# Tuning a nanobody against a SpoVT-AbrB domain-containing protein

An isoleucine on a short helix was the landmark of this site, a hydrophobic side chain with acidic neighbours. The target was a SpoVT-AbrB domain-containing protein from Bacillaceae, and the binder was a 118-residue nanobody. All structures and binding outcomes here were computed, not measured.

Target sequence: MWEKYKCKDFSKTGNVTLPNQWRKQFGLVPGRQAEICYDEEAIVIKKPEQNSTNNKRYISEKGAIHIPKEIRDISGIQPHQEFCLFVDEQDKCFILKVV

Starting nanobody: QVKLEESGGGLVQAGGSLRLSCAASGRTDDILHMGWFRQTPGKERELVAAINLRLGKTHYADSVKGRFTISRDNAKSTVYLQMNSLKPEDTAVYYCAALVYGRSNLYWGPGTQVTVSS

A model of the two together, with the target as the first chain:
Amino acid sequence: MWEKYKCKDFSKTGNVTLPNQWRKQFGLVPGRQAEICYDEEAIVIKKPEQNSTNNKRYISEKGAIHIPKEIRDISGIQPHQEFCLFVDEQDKCFILKVV
Amino acid sequence: QVKLEESGGGLVQAGGSLRLSCAASGRTDDILHMGWFRQTPGKERELVAAINLRLGKTHYADSVKGRFTISRDNAKSTVYLQMNSLKPEDTAVYYCAALVYGRSNLYWGPGTQVTVSS
Repeated sequence: MWEKYKCKDFSKTGNVTLPNQWRKQFGLVPGRQAEICYDEEAIVIKKPEQNSTNNKRYISEKGAIHIPKEIRDISGIQPHQEFCLFVDEQDKCFILKVV
Repeated sequence: QVKLEESGGGLVQAGGSLRLSCAASGRTDDILHMGWFRQTPGKERELVAAINLRLGKTHYADSVKGRFTISRDNAKSTVYLQMNSLKPEDTAVYYCAALVYGRSNLYWGPGTQVTVSS
């Protein structure tokens, strides 16, 4: 079950700040890696699975994660595009949905 | 896995047209987006056009709007790039790319050269 946290605009650099409230619970704290998976019209950010071949991105000191430009481009995500961030406490992940 | 193969590149005079094709094979039901990027020597790859395969929604780089059209066939495993009113600055290697469900990397074709002479 996804609970909406906040809607805001993408930065020009593609960085997305993760909500502080759930970072430790999800294992998504600064200095750790997050796994980014692209689902139908959503971007899922979670703790990496042990044998995953998906790209992993380091979480910055400010709790942000970078969405690569070529991924944003093919998906049609424009600079300053609005997105809504959701929290799934059961699956321990953050979900980005572009509006 | 998904494999992409481009065709249709070549030499054309300014003002002319070319049609690029990209055939996808393998687990094509999992493809979310397909598109075309291009690259000239010494520059980064840039998006040209992309299509959402489930919804049919398209988007384009500003530099090609009104001149290029991306489309798909009914089987949804092949996309096309119709390039009209070609300019010398459209000269580049054109790459087909796909974003696949559950993956974080794009799949890429080997690229096809398009050369527009003045």

Numbering is sequential along each chain, with no antibody scheme applied. In the starting model, that isoleucine, target Ile74, lay among binder His33, Phe37, Ala50, Leu99 and Leu106. The binder's CDR3 loop paired its backbone with the target strand at Tyr38 and reached the target's Thr53–Asn55 loop. Each step was built on, and compared with, the best design so far, called the working design.

## Step 1: H33F

For binding to the target, H33F in CDR1 was predicted to be inconsequential. Phenylalanine rested against target Ile74 and Ser75 as histidine had, suggesting that either flat ring could cover this patch. Binder His59 gained a hydrogen bond to the Ile74 backbone and contact with Ser75, without evident benefit. The working design stayed as it was.

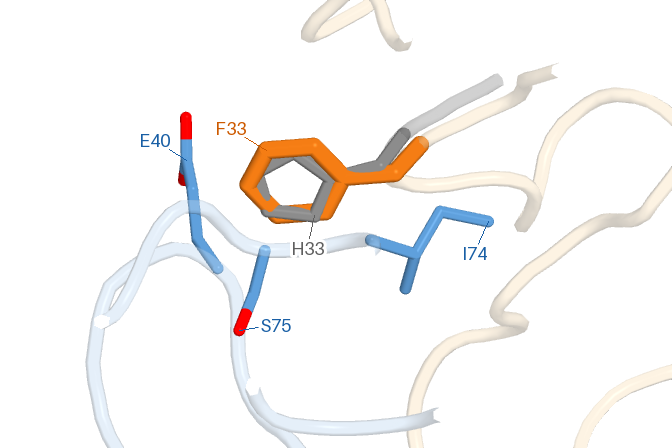
H33F near target Glu40, Ile74 and Ser75, with the old side chain in gray, the new one in orange and target residues in blue. Dashes in these pictures mark polar contacts in a single prediction; the text goes by what most predictions agree on, which may be fewer bonds.

## Step 2: L55Y

With L55Y in CDR2, the nanobody was expected to bind about the same. Leucine had only grazed target Glu41, whereas tyrosine lay against it. Covering a charged loop residue that is comfortable in water may simply be worth little. Leu55 was retained.

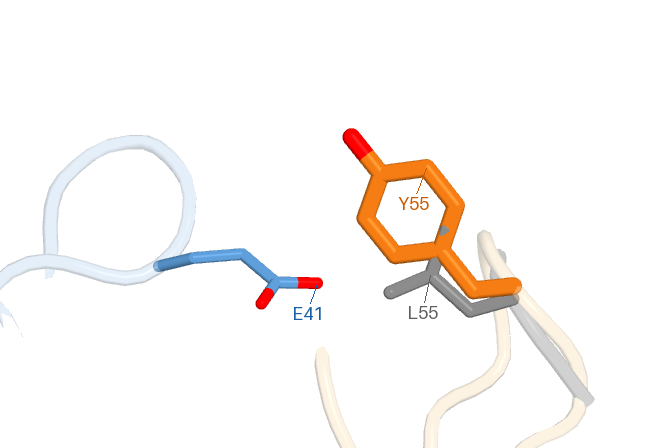
L55Y beside target Glu41.

## Step 3: Y101A

The CDR3 mutation Y101A gave stronger predicted binding than the working design. Tyrosine had pressed against target Asp39, while alanine hardly reached Tyr38 or Asp39. Elsewhere, binder Asn52 gained a hydrogen bond to target Glu41, and binder Asn105 settled against target Asn55.

One reading is that the bulky ring cost more than it contributed, perhaps by shielding the aspartate from water or hindering the seating of CDR3. Y101A was carried forward.

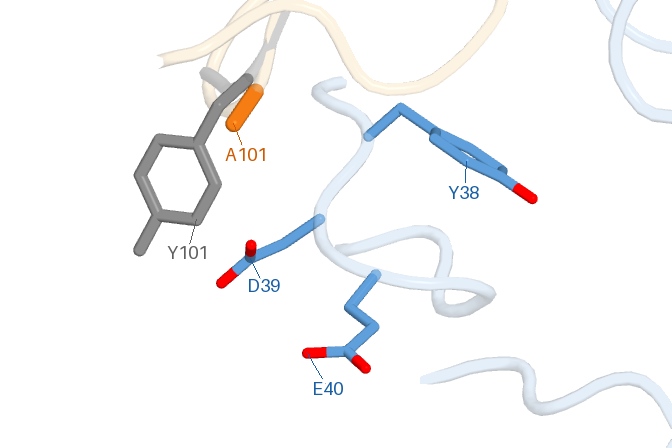
Y101A with target Tyr38, Asp39 and Glu40.

## Step 4: N105Q

Following N105Q in CDR3, the complex was predicted to be more stable. Asparagine had leaned on target Asn55. Glutamine contacted both Asn54 and Asn55 and hydrogen-bonded to the backbones of Thr53 and Asn55, although binder Asn52 lost its bond to target Glu41.

Glutamine carries the same amide on a chain one methylene longer, which plausibly let it lie more comfortably along this polar loop. N105Q joined the working design.

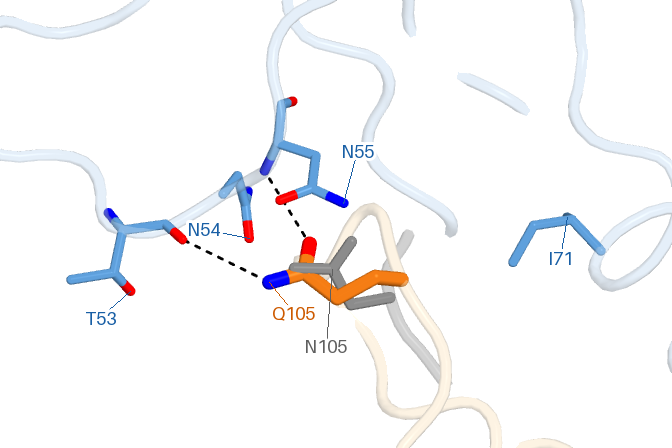
N105Q with target Thr53, Asn54, Asn55 and Ile71.

## Step 5: S104T

What S104T did to predicted binding was weaken it greatly. This CDR3 serine had nestled against target Ile36 and Asn54, hydrogen-bonding through its backbone to Asn54 and through its hydroxyl to the Asn55 backbone. Threonine instead lay along target Ile36, Cys37 and Tyr38 without those bonds. Binder Arg103 also lost its bonds to target Thr53 and Asn54, and binder Leu32 left target Asp39.

Threonine keeps the hydroxyl, so its added methyl branch probably displaced CDR3 from the polar loop. Ser104 stayed.

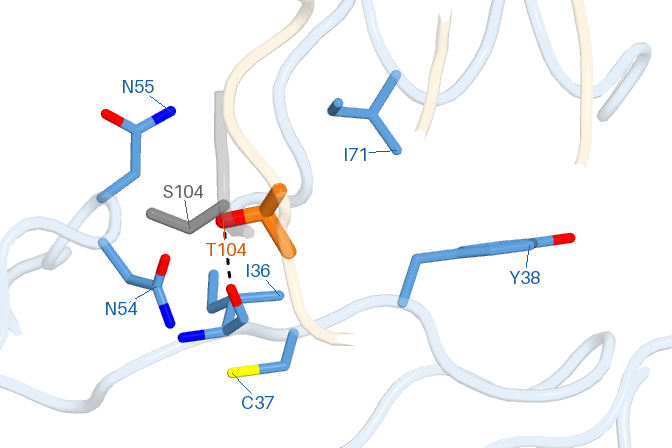
S104T with target Ile36, Cys37, Tyr38, Asn54 and Asn55.

## Step 6: R103L

When R103L was introduced into CDR3, predicted binding weakened. Arginine had hydrogen-bonded to target Thr53 and Asn54 while its backbone paired with that of Tyr38. Leucine merely skimmed the strand from Ile36 to Tyr38, and binder Ser104 and Gln105 lost bonds to target Asn54 and Thr53, respectively.

A hydrocarbon side chain cannot replace arginine's hydrogen-bond donors, and the loss seemed to spread to its neighbours. The mutation was dropped.

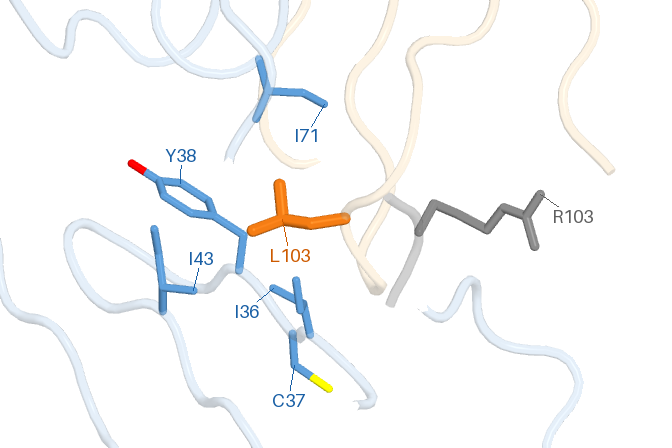
R103L, with the old binder laid onto the new pose, near target Ile36, Cys37, Tyr38, Ile43 and Ile71.

## Step 7: A97Y

A97Y, at the base of CDR3, was predicted to be very harmful to binding. Alanine had sat just within reach of target Ile74. The tyrosine variant could not be placed reliably on the target, so its contacts are unknown. A large ring may have crowded the space around Ile74 or disturbed the loop's footing. Ala97 remained.

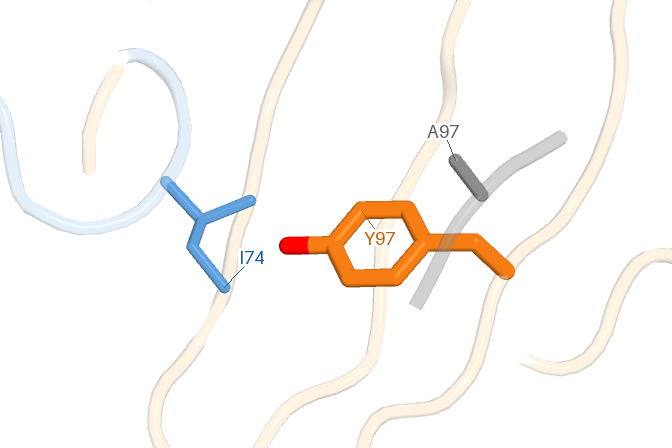
A97Y near target Ile74.

## Step 8: H59N

With H59N in CDR2, modelled binding was about unchanged. Histidine had hydrogen-bonded to the backbones of target Asp73 and Gly76. Asparagine kept the Asp73 bond and still touched Gly76, while binder His33 gained a bond to the target Ile74 backbone. Either polar side chain apparently suited the backbone at this helix end. The working design kept His59.

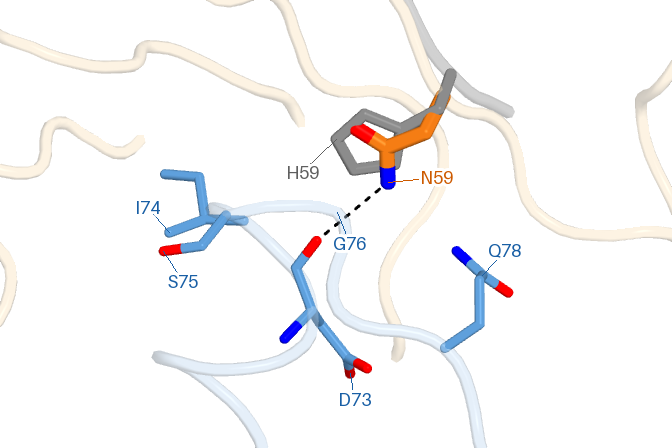
H59N with target Asp73, Ile74, Ser75, Gly76 and Gln78.

## Step 9: R103Q

The R103Q variant was computed to bind more weakly than the working design. Glutamine only brushed the target strand and Asn54, making neither arginine's bonds to Thr53 and Asn54 nor its backbone pairing with Tyr38. Binder Gln105 also lost its bond to target Thr53.

Together with the leucine result, this suggested that polarity alone was insufficient, and that arginine's reach or charged guanidinium group mattered. Arg103 was retained.

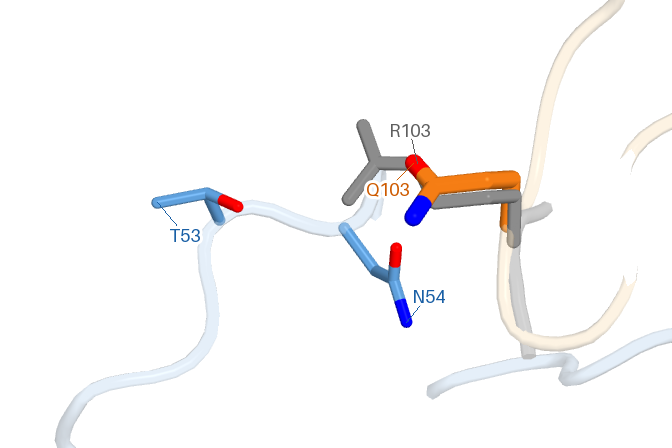
R103Q with target Thr53 and Asn54.

## Step 10: L99A

After L99A in CDR3, the modelled complex was less stable. Alanine still met target Tyr38 and Ile74, but a methyl group presumably filled the space between them less well than leucine. Binder Ser104 gained bonds to the polar target loop, while binder Arg103 lost its own and framework Phe37 parted from target Glu70. The working design kept Leu99.

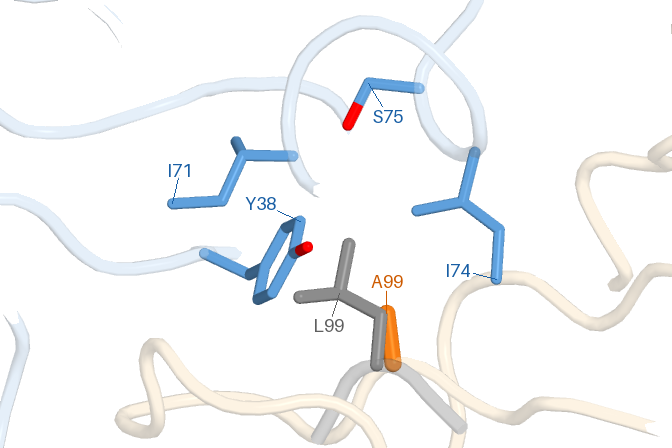
L99A with target Tyr38, Ile71, Ile74 and Ser75.

## Step 11: D29Y/H33F

The effect of the CDR1 pair D29Y/H33F was to strengthen predicted binding. Position 29 made no lasting target contact as either aspartate or tyrosine. Phe33 kept histidine's contacts with target Ile74 and Ser75 and also reached Tyr38, bridging helix and strand.

Binder Asn52 regained its bond to target Glu41, and binder His59 added a bond to the Ile74 backbone and contact with Ser75. The salt bridge from binder Arg54 to target Glu40 disappeared, as did contacts from binder Leu32 and Phe37 to target Asp39 and Glu70, respectively.

The bridging ring is a tempting explanation, but H33F alone had been neutral in an earlier background and D29Y was never tested alone. The credit belongs to the pair, and both were carried forward.

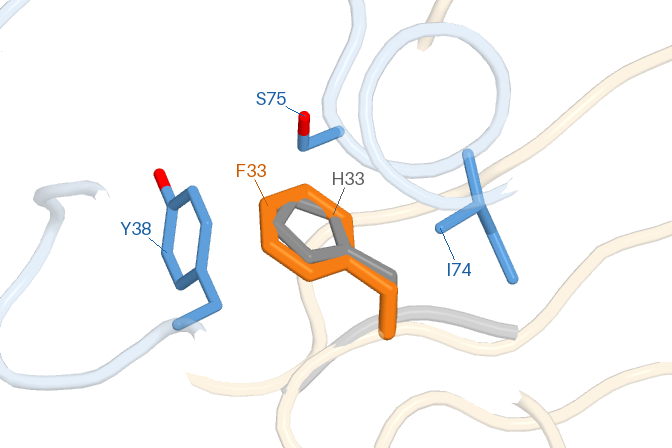
H33F with target Tyr38, Ile74 and Ser75.

## Step 12: L32M/L99F

Once L32M/L99F was introduced, predicted binding fell sharply. Leu32 in CDR1 had rested on target Tyr38, and Leu99 in CDR3 on Tyr38 and Ile74. No trustworthy arrangement of the mutant complex emerged, leaving no new contacts to interpret. Phenylalanine may have overfilled the space at position 99, but methionine could also have been responsible. Neither was kept.

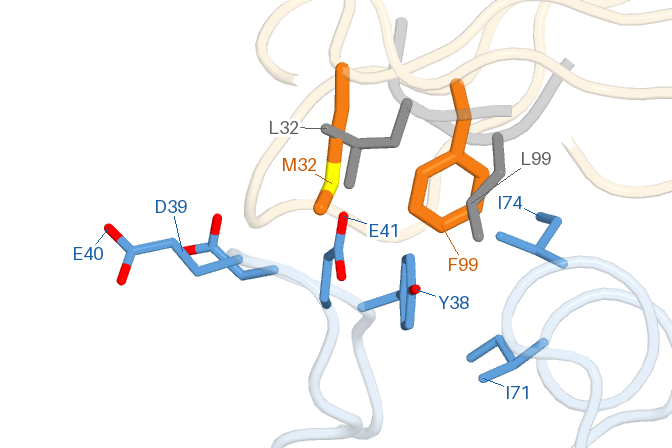
L32M/L99F with target Tyr38, Asp39, Glu40, Glu41, Ile71 and Ile74.

## Step 13: F33N/R54Y

For target binding, F33N/R54Y was predicted to be harmful. Asn33 traded the ring's packing against target Tyr38, Ile74 and Ser75 for a hydrogen bond to the Ile74 backbone. In CDR2, Arg54 had hovered at the edge of target Asp39, Glu40 and Glu41, and tyrosine found no steady partner. Among other shifts, binder Asn52 and Ser104 lost their bonds to target Glu41 and Ile36, respectively.

Lost hydrophobic cover and lost positive charge near an acidic patch are both plausible causes, which this step could not separate. The pair was discarded.

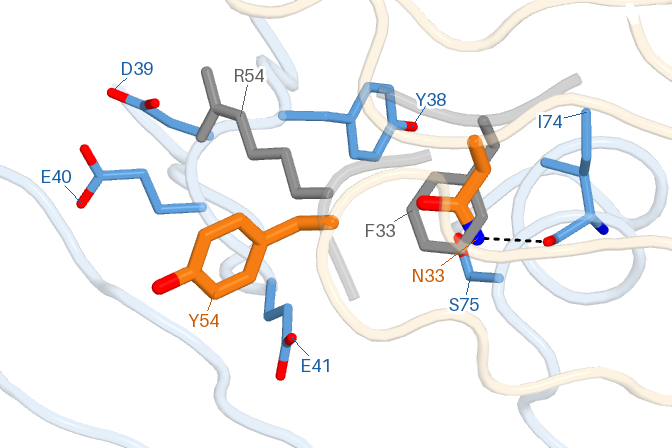
F33N/R54Y with target Tyr38, Asp39, Glu40, Glu41, Ile74 and Ser75.

## Step 14: Q105N

With the reversion Q105N in place, the nanobody was expected to bind worse. Asparagine kept the bonds to the target Thr53 and Asn55 backbones and even added one to the Asn55 side chain, while binder Ser104 gained one to the Asn55 backbone. What disappeared was glutamine's snug contact with Asn54 and Asn55. Its advantage therefore probably lay more in fit than in hydrogen bonding, and Gln105 stayed.

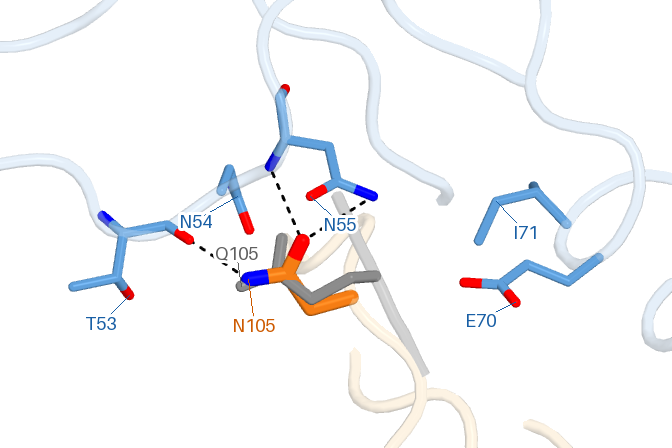
Q105N with target Thr53, Asn54, Asn55, Glu70 and Ile71.

## Step 15: F33L

The F33L variant had weaker computed binding than the working design. Leucine touched the same target residues, Tyr38, Ile74 and Ser75. Binder Leu106 lost a backbone hydrogen bond to target Glu70, but binder Leu55 and Ser104 gained interactions, so the contacts gave no clear explanation. A flat ring may cover this surface better than a branched chain, consistent with histidine and phenylalanine tying earlier. Phe33 was retained.

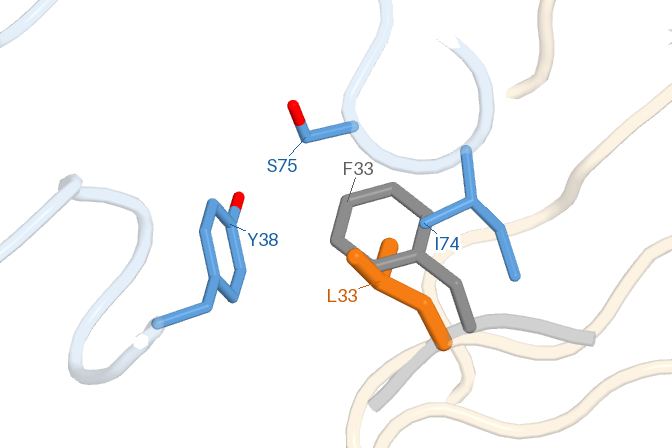
F33L with target Tyr38, Ile74 and Ser75.

## Step 16: A101Y

Following the reversion A101Y, the complex was predicted to be far less stable. Where alanine had made only glancing contact, tyrosine again pressed on target Asp39, and binder Leu32 and Arg54 gained contacts on the same acidic patch. Meanwhile, binder Asn52 and Gln105 lost their bonds to target Glu41 and Thr53, respectively, and binder Ser104 lost its packing against target Asn55.

This supported the inference that a bulky ring here compromised the fit elsewhere. Ala101 stayed.

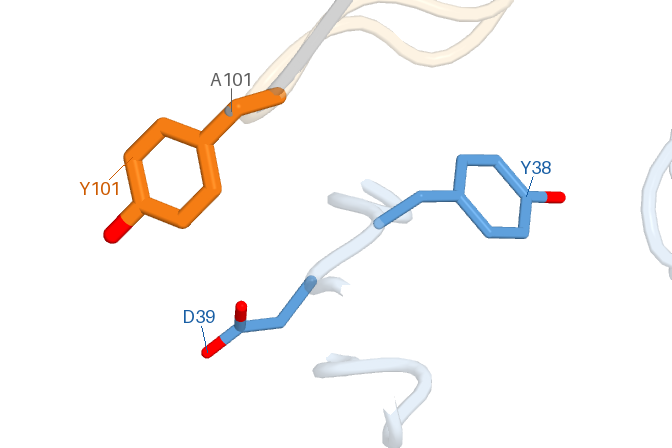
A101Y with target Tyr38 and Asp39.

## The resulting design: D29Y/H33F/Y101A/N105Q

The best design overall was the one reached in step 11. It was predicted to bind far better than the starting nanobody, and its interface was modelled with confidence.

Final nanobody: QVKLEESGGGLVQAGGSLRLSCAASGRTYDILFMGWFRQTPGKERELVAAINLRLGKTHYADSVKGRFTISRDNAKSTVYLQMNSLKPEDTAVYYCAALVAGRSQLYWGPGTQVTVSS

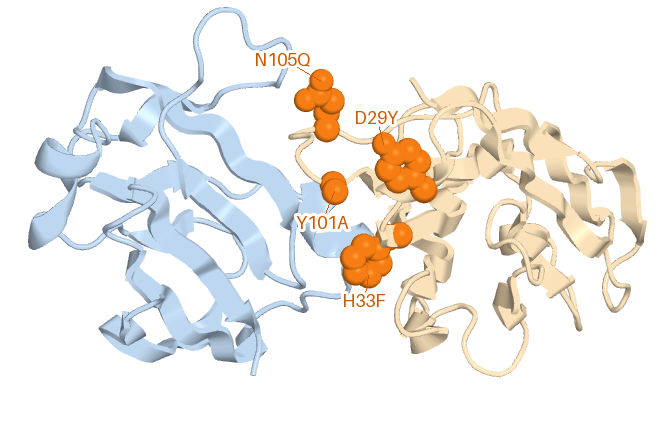
The whole final complex, with the target in pale blue, the binder in pale orange and the side chains of D29Y/H33F/Y101A/N105Q as orange spheres.

## What this target wants from a binder

The predictions favored well-fitted hydrophobic cover over target Ile74 and Tyr38. Binder Leu99 and Phe33 spanned both, supported by Leu32, Phe37, Ala50 and Leu106. Position 99 preferred leucine to alanine, and position 33 preferred a ring to leucine, although Phe33 improved on histidine only alongside Tyr29.

Along the target's Thr53–Asn55 loop, they favored polar side chains of particular shapes: a long arginine at binder position 103, an unbranched serine at 104 and glutamine at 105. Nearby, position 101 did better as a small alanine. Positions 55 and 59 were more forgiving, accepting tyrosine and asparagine, respectively.

The predictions argued most strongly against added bulk in CDR3: tyrosine at 97 or 101, threonine at 104, and phenylalanine at 99 when paired with Met32. Extra packing on the target's acidic Asp39–Glu41 stretch brought no predicted gain in itself, and was best avoided when it cost CDR3 its hold on the polar loop.